Edits to an antibody Fv against a HicB-like antitoxin

The target was a bacterial protein containing a HicB-like antitoxin domain.

Target sequence: MKQFNLPIIIEQDKDGYFVSCPQLSGCYSQGESYEEAVENIKDAITLHLQDKIANKEELTDYKPVSISTVNIVLGK

Starting Fv, with heavy (HC) and light (LC) chains each numbered sequentially: VH: EVQLQQSGAELVKPGASVKISCKASGYTFTDGQMNWVKQSRGKSLEWIGYIIPRSGRANYNQRFKGKATLTVDKSSSTAYIQLNSLTSEDSAVYYCARHSYLYSGSFDYWGQGTSVTVSS VL: DIVMTQTTSSLSASLGDRVTISCRASQDIDKFLNWYQQKPDGTVKLLLYYTDKLQSGVPSRFSGSGSGTDYSLTISNLEPEDIATYYCQQSRKYRRTFGGGTKLEIK

Predicted starting complex, target first:
């Protein structure tokens, strides 16, 4: 079986979690908790990849993505 | 072909409970979420909540906590909504609708709707 | 909650006309906007998802556009079967919210 490692972006607000997989068009999930939202995006990714296989689309090597924060000080 | 078949209309007295079924076919029932939507006469659609058939976990719109209980029976591919302590304000058509992970979280297939009438 | 507003509650048009139904969100929904058709018998179908993508089996005379907070559904070349109420829905947040609906009648 082929293994895939895809990045996800997790957004939280007072209403819950929204998760996207930016390397798969239209691949999103939500959940009330972090854990639920992560399980849901795994399901969404699996279905998107299976749909691509069923339609004979090429599964590309998805490149690693890094997300970080930087400190910016204004007024110096 | 995806189909969601709901149980028939209900006429009930205030204070009673009702349980509506939504039988799914044409897809793997555990591959998604099932949503429930309320429509009162002449009004818009209002989201009640969803249930995840694989785990049985449900999430509710705050307005429906305590009013609605969502369950599933995986062996019959059937989702249920139970409505408790019915009042005239619960009179509405109730829909089940499948959440689509492939179509941006839209509700891609809907049941035919179940009318609930609460009268004394 | 994200409030979805369809300011036109009913709309009357002639066969063959082109009509546009508007939908506004109370905040940016990043194109997570879906359109549903409810026939007079209560049957509900998905027409468009993610602003402008057609669901399978939906005629190409239906189209969508928009971004940010402002979205629209356009129906060209109206046919008798288009008599329905049209609802927008945001799916940006798990707590789905719907517009008030726009009832389309054909003269």
């Amino acid at each position: 079986m082929k293994q895939f490692n895809l990045p996800i972006i997790i957004e939280q607000d007072k209403d819950g979690y929204f998760v996207s997989c930016p390397q798969l068009s239209g691949c999103y999930s939500q959940g009330e908790s972090y854990e639920e939202a992560v399980e849901n995006i795994k399901d969404a990714i699996t279905l998107h990849l299976q749909d691509k296989i069923a339609n004979k689309e090429e599964l590309t090597d998805y490149k690693p993505v890094s997300i970080s924060t930087v400190n910016i000080v204004l007024g110096k | 072909e995806v189909q969601l078949q709901q149980s028939g209309a209900e006429l009930v007295k205030p204070g009673a409970s009702v349980k509506i079924s939504c039988k799914a076919s044409g897809y793997t029932f555990t591959d998604g979420q099932m949503n429930w939507v309320k429509q009162s006469r002449g009004k818009s659609l209002e989201w009640i909540g969803y249930i995840i058939p694989r785990s049985g976990r449900a999430n509710y719109n705050q307005r429906f906590k305590g009013k609605a209980t969502l369950t599933v029976d995986k062996s019959s591919s059937t989702a249920y909504i139970q409505l408790n302590s019915l009042t005239s304000e619960d009179s509405a058509v109730y829909y089940c609708a499948r959440h689509s992970y492939l179509y941006s979280g839209s509700f891609d297939y809907w049941g035919q709707g179940t009318s609930v009438t609460v009268s004394s | 909650d994200i409030v979805m507003t369809q300011t036109t509650s009913s709309l009357s048009a002639s066969l063959g006309d082109r009509v546009t139904i508007s939908c506004r969100a109370s905040q940016d929904i990043d194109k997570f906007l879906n359109w549903y058709q409810q026939k007079p018998d209560g049957t509900v179908k998905l027409l468009l998802y993610y602003t402008d993508k057609l669901q399978s089996g939906v005629p190409s005379r239906f189209s969508g556009s928009g971004s940010g907070t402002d979205y629209s559904l356009t129906i060209s070349n109206l046919e008798p079967e288009d008599i329905a109420t049209y609802y927008c829905q945001q799916s940006r947040k798990y707590r789905r919210t719907f517009g008030g609906g726009t009832k389309l009648e054909i003269k």

The structures and binding effects described here, however plausible, were computed rather than measured.

In simulations of the complex, the LC tyrosine 94 to tryptophan variant was predicted to bind more favorably than the starting design. Tyrosine had rested against target Asp15, Gly31 and Glu32. Tryptophan covered target Gln30, Gly31 and Glu32 and hydrogen-bonded to the Asp15 backbone, suggesting that a broader ring with an NH donor suited this patch. This variant became the reference, the best design so far and the basis for further edits.

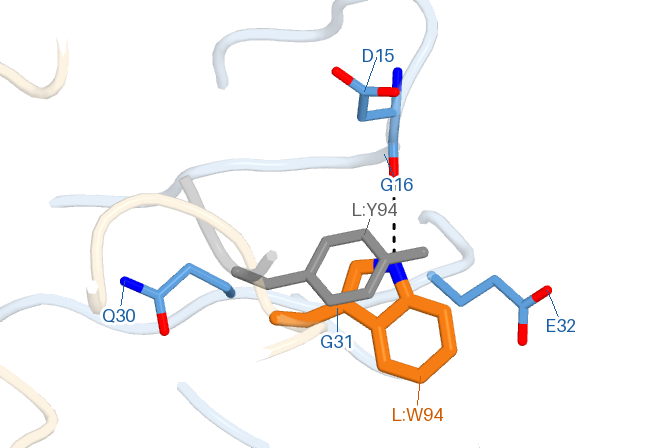
LC tyrosine 94 (gray) to tryptophan (orange), with target Asp15, Gln30, Gly31 and Glu32 in blue. Dashes in these pictures mark polar contacts in a single prediction; the discussion ignores those that don't recur across predictions.

With HC glutamine 33 to asparagine, the binder was predicted to bind less tightly than the reference. The CDR-H1 glutamine had only grazed target Asn40, and the shorter variant could not be placed reliably, so the contacts left the loss unexplained.

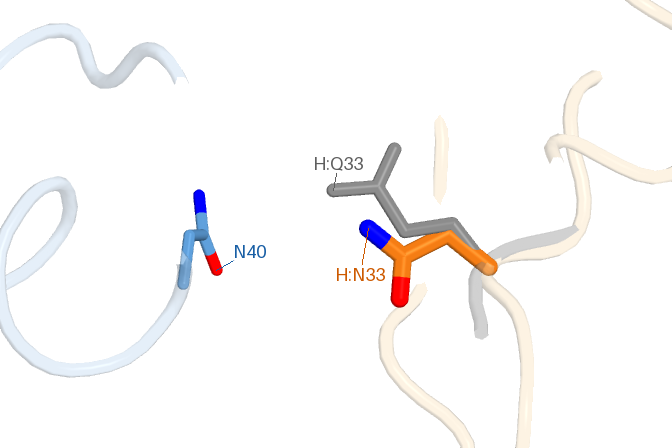
HC glutamine 33 to asparagine, overlaid on the earlier pose beside target Asn40.

Changing HC tyrosine 101 to leucine was expected to make binding much weaker. This CDR-H3 tyrosine had lain against target Asn40, Asp43, Ala44 and Leu47, with a hydrogen bond to Asn40 and a backbone hydrogen bond to His48. The variant's pose was uncertain, but losing the ring and hydroxyl plausibly loosened the fit along this helix.

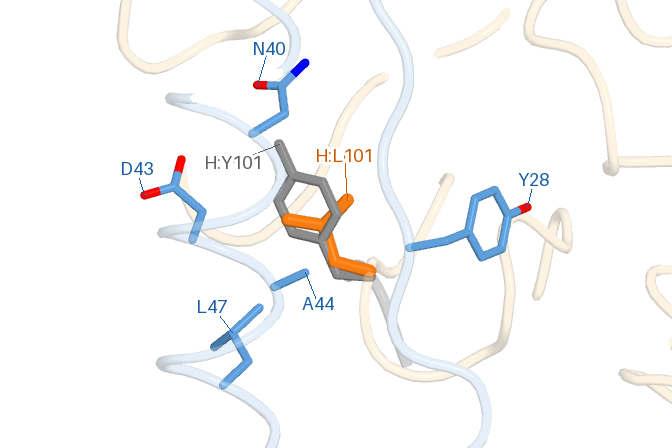
HC tyrosine 101 to leucine, near target Asn40, Asp43, Ala44 and Leu47.

For HC isoleucine 52 to arginine, predicted affinity improved greatly. In the reference, this CDR-H2 isoleucine had scarcely reached target Asn40. Arginine hydrogen-bonded to it and formed salt bridges with target Glu39 and Asp43, while HC Gln33 and HC Tyr50 also gained hydrogen bonds to Asn40. A long, positive side chain apparently complemented the acidic helix face. The edit was carried forward.

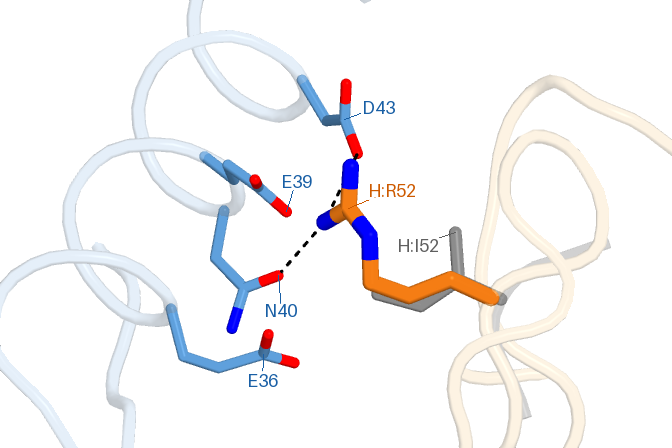
HC isoleucine 52 to arginine, facing target Glu36, Glu39, Asn40 and Asp43.

In simulations, the HC arginine 52 to tryptophan variant was computed to bind far less favorably than the new reference. No dependable pose emerged, but a neutral ring could not reproduce the salt bridges to target Glu39 and Asp43, so bulk seemed no substitute for charge.

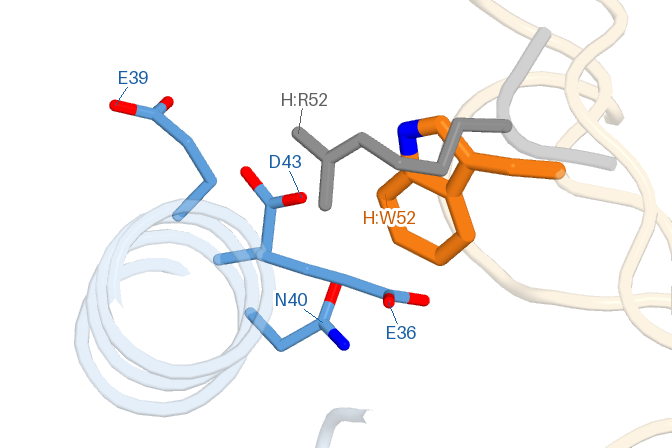
HC arginine 52 to tryptophan, with target Glu39, Asn40 and Asp43.

With HC tyrosine 101 to arginine, the modelled binder held the target less tightly. Of the tyrosine's helix contacts, arginine kept only target Leu47, and LC Trp94 lost its bond to the target Asp15 backbone. New contacts from HC Arg52 to target Glu36 and from HC Leu102 to target Leu47 and His48 apparently did not compensate.

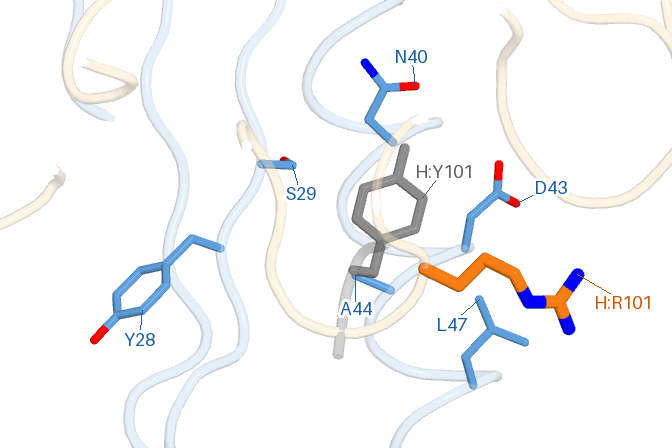
HC tyrosine 101 to arginine, beside target Asn40, Asp43, Ala44 and Leu47.

Changing HC arginine 57 to lysine was expected to leave binding about the same. Arginine had paired with target Glu36 and Glu39, whereas lysine paired only with Glu36. The second bridge may have been dispensable because HC Arg52 also engaged Glu39. The reference kept arginine.

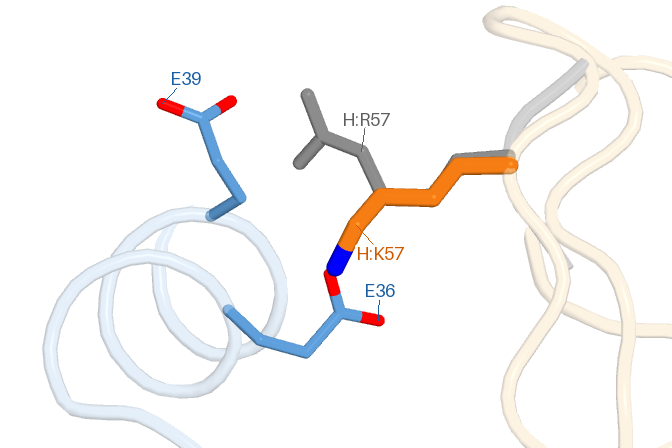
HC arginine 57 to lysine, with target Glu36 and Glu39.

For HC tyrosine 101 to isoleucine, computed affinity fell sharply. Isoleucine still sat against target Asp43, Ala44 and Leu47, but lost the contacts with Asn40 and the backbone hydrogen bond to His48. As with leucine, a nonpolar side chain alone seemed insufficient.

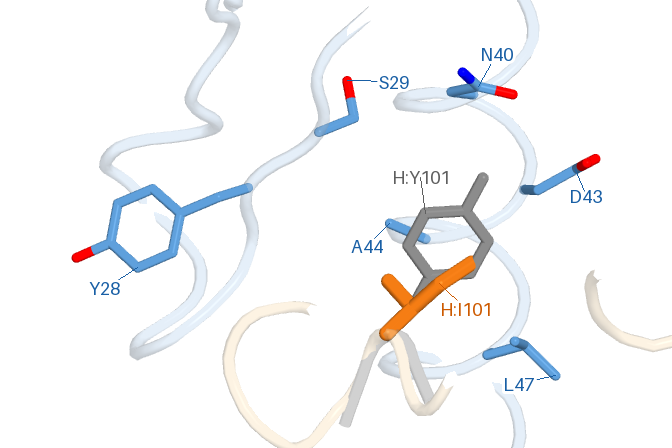
HC tyrosine 101 to isoleucine, near target Asn40, Asp43, Ala44 and Leu47.

The LC arginine 92 to alanine variant was predicted to bind less favorably than the reference. This CDR-L3 arginine had formed a salt bridge with target Glu11 and leaned on Phe18. Alanine, short and uncharged, only brushed target Phe18 and Gln30, and LC Arg95 lost its bridge to target Asp15.

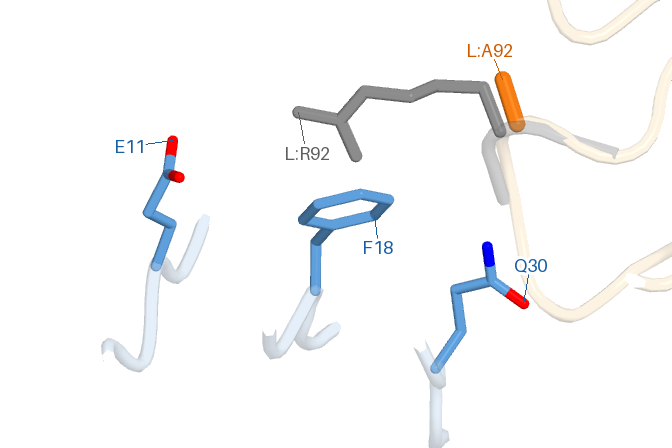
LC arginine 92 to alanine, with target Glu11, Phe18 and Gln30.

With LC arginine 92 to tryptophan, the binder was predicted to bind less tightly. Tryptophan preserved packing against target Phe18 but not the Glu11 bridge, and LC Lys93 lost its bridge to target Asp15. Aromatic contact apparently could not replace the charge pairing.

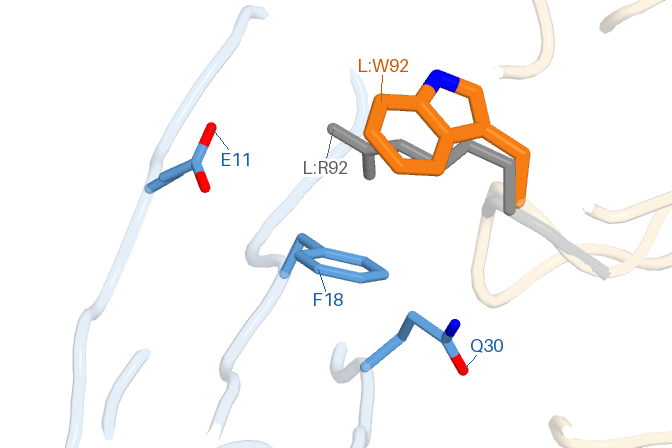
LC arginine 92 to tryptophan, beside target Glu11, Phe18 and Gln30.

Changing LC arginine 92 to glycine was expected to weaken binding. Glycine made only glancing contact with target Phe18 and Gln30. Like alanine and tryptophan, it gave up the bridge to target Glu11, the likeliest shared cause of the losses.

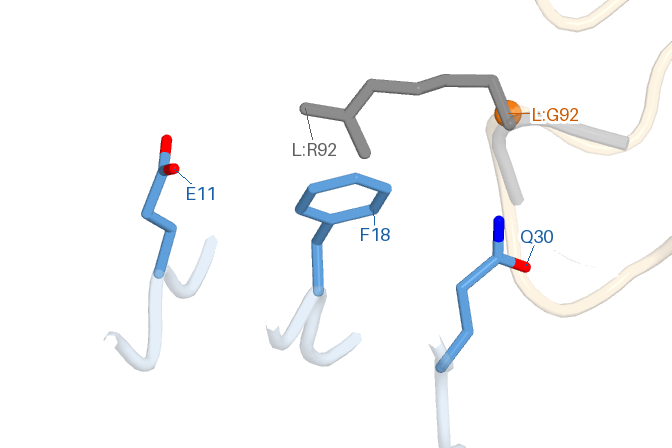
LC arginine 92 to glycine, near target Glu11, Phe18 and Gln30.

For LC phenylalanine 32 to glycine, predicted affinity dropped steeply. The CDR-L1 ring had nestled against target Phe18 and Tyr28, while glycine hardly reached Tyr28. Elsewhere, HC Tyr101 lost target Asn40 and HC Asp31 lost target Leu47, suggesting that the aromatic cluster helped seat the whole interface. HC Tyr103 gained packing with target Tyr28, and HC Arg52 and HC Lys65 gained bridges to target Glu36 and Glu32, respectively, without making up the difference.

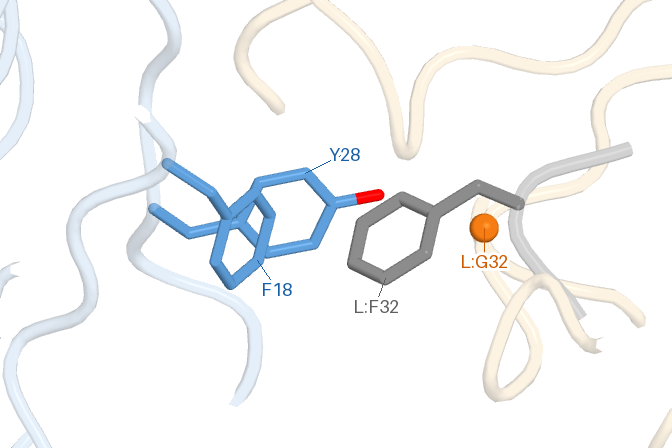
LC phenylalanine 32 to glycine, with target Phe18 and Tyr28.

In simulations, the LC glutamine 27 to phenylalanine variant was predicted to bind about as favorably as the reference. Glutamine had merely skimmed target Asp15, and phenylalanine found no lasting partner, consistent with a position on the rim. The edit was not kept.

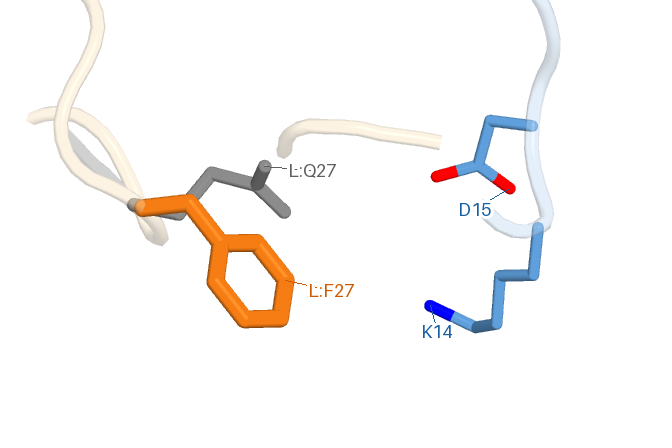
LC glutamine 27 to phenylalanine, near target Lys14 and Asp15.

With HC aspartate 31 to glycine, the modelled binder held the target about as tightly. Packing against target Leu47 gave way to faint contact with Asp43 and Leu47, so the aspartate probably contributed little overall. The reference was unchanged.

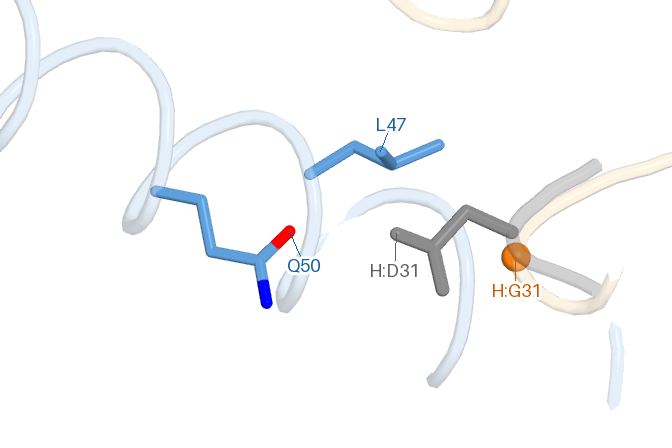
HC aspartate 31 to glycine, beside target Leu47 and Gln50.

Changing HC serine 104 to isoleucine was expected to make binding tighter. The CDR-H3 serine had made no sustained contact, whereas isoleucine settled against target Gly26 and Tyr28. The larger, nonpolar side chain probably extended the buried surface beside the aromatic cluster. This variant became the reference.

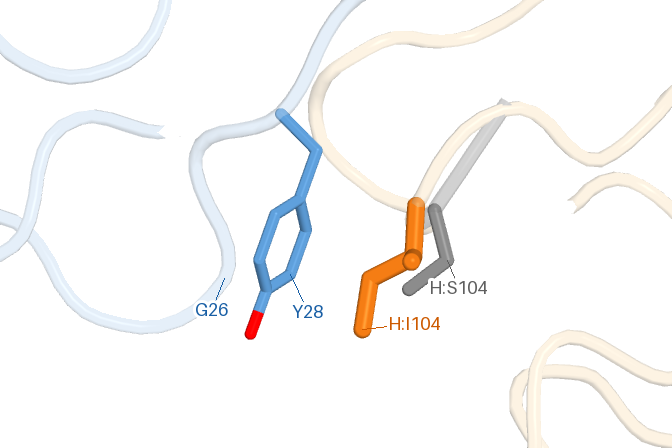
HC serine 104 to isoleucine, with target Gly26 and Tyr28.

For LC tyrosine 50 to phenylalanine, computed affinity was essentially retained. The CDR-L2 tyrosine had been in marginal contact with target Tyr28, and phenylalanine had no stable contact, so the hydroxyl seemed to matter little. The edit was not adopted.

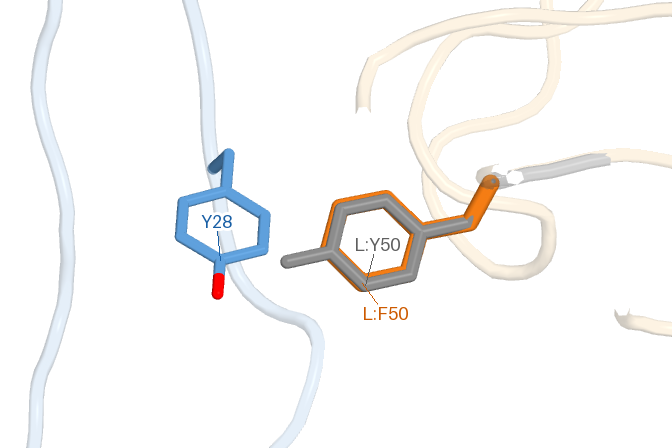
LC tyrosine 50 to phenylalanine, near target Tyr28.

The best design combined LC tyrosine 94 to tryptophan, HC isoleucine 52 to arginine and HC serine 104 to isoleucine. It was predicted to bind far more favorably than the starting Fv, with moderate confidence in the modelled interface.

Final sequences: VH: EVQLQQSGAELVKPGASVKISCKASGYTFTDGQMNWVKQSRGKSLEWIGYIRPRSGRANYNQRFKGKATLTVDKSSSTAYIQLNSLTSEDSAVYYCARHSYLYIGSFDYWGQGTSVTVSS VL: DIVMTQTTSSLSASLGDRVTISCRASQDIDKFLNWYQQKPDGTVKLLLYYTDKLQSGVPSRFSGSGSGTDYSLTISNLEPEDIATYYCQQSRKWRRTFGGGTKLEIK

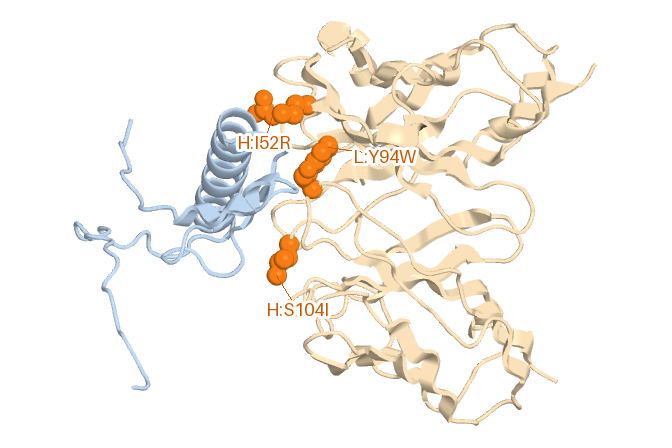
The final complex, with the target pale blue, the binder pale orange and the side chains changed from the start as orange spheres.

Overall, the predictions favored positive charges facing the target's acidic residues, together with well-placed aromatic rings. Along the target helix, that meant arginine at HC 52 for Glu39 and Asp43, arginine or lysine at HC 57 for Glu36, and tyrosine at HC 101 to combine packing with a hydrogen bond to Asn40. Across the target's strands and loops, it meant arginine at LC 92 for Glu11, phenylalanine at LC 32 for Phe18 and Tyr28, tryptophan at LC 94 over Gln30 to Glu32, and nonpolar isoleucine at HC 104 for Gly26 and Tyr28. HC Arg54, LC Lys93 and LC Arg95 supplied further salt bridges but were never edited.

The predictions disfavored removing the charge at HC 52 or LC 92, stripping the ring from LC 32, shortening HC Gln33, or replacing HC Tyr101 with an aliphatic residue or arginine. The edits tried at HC 31, LC 27 and LC 50 made little predicted difference.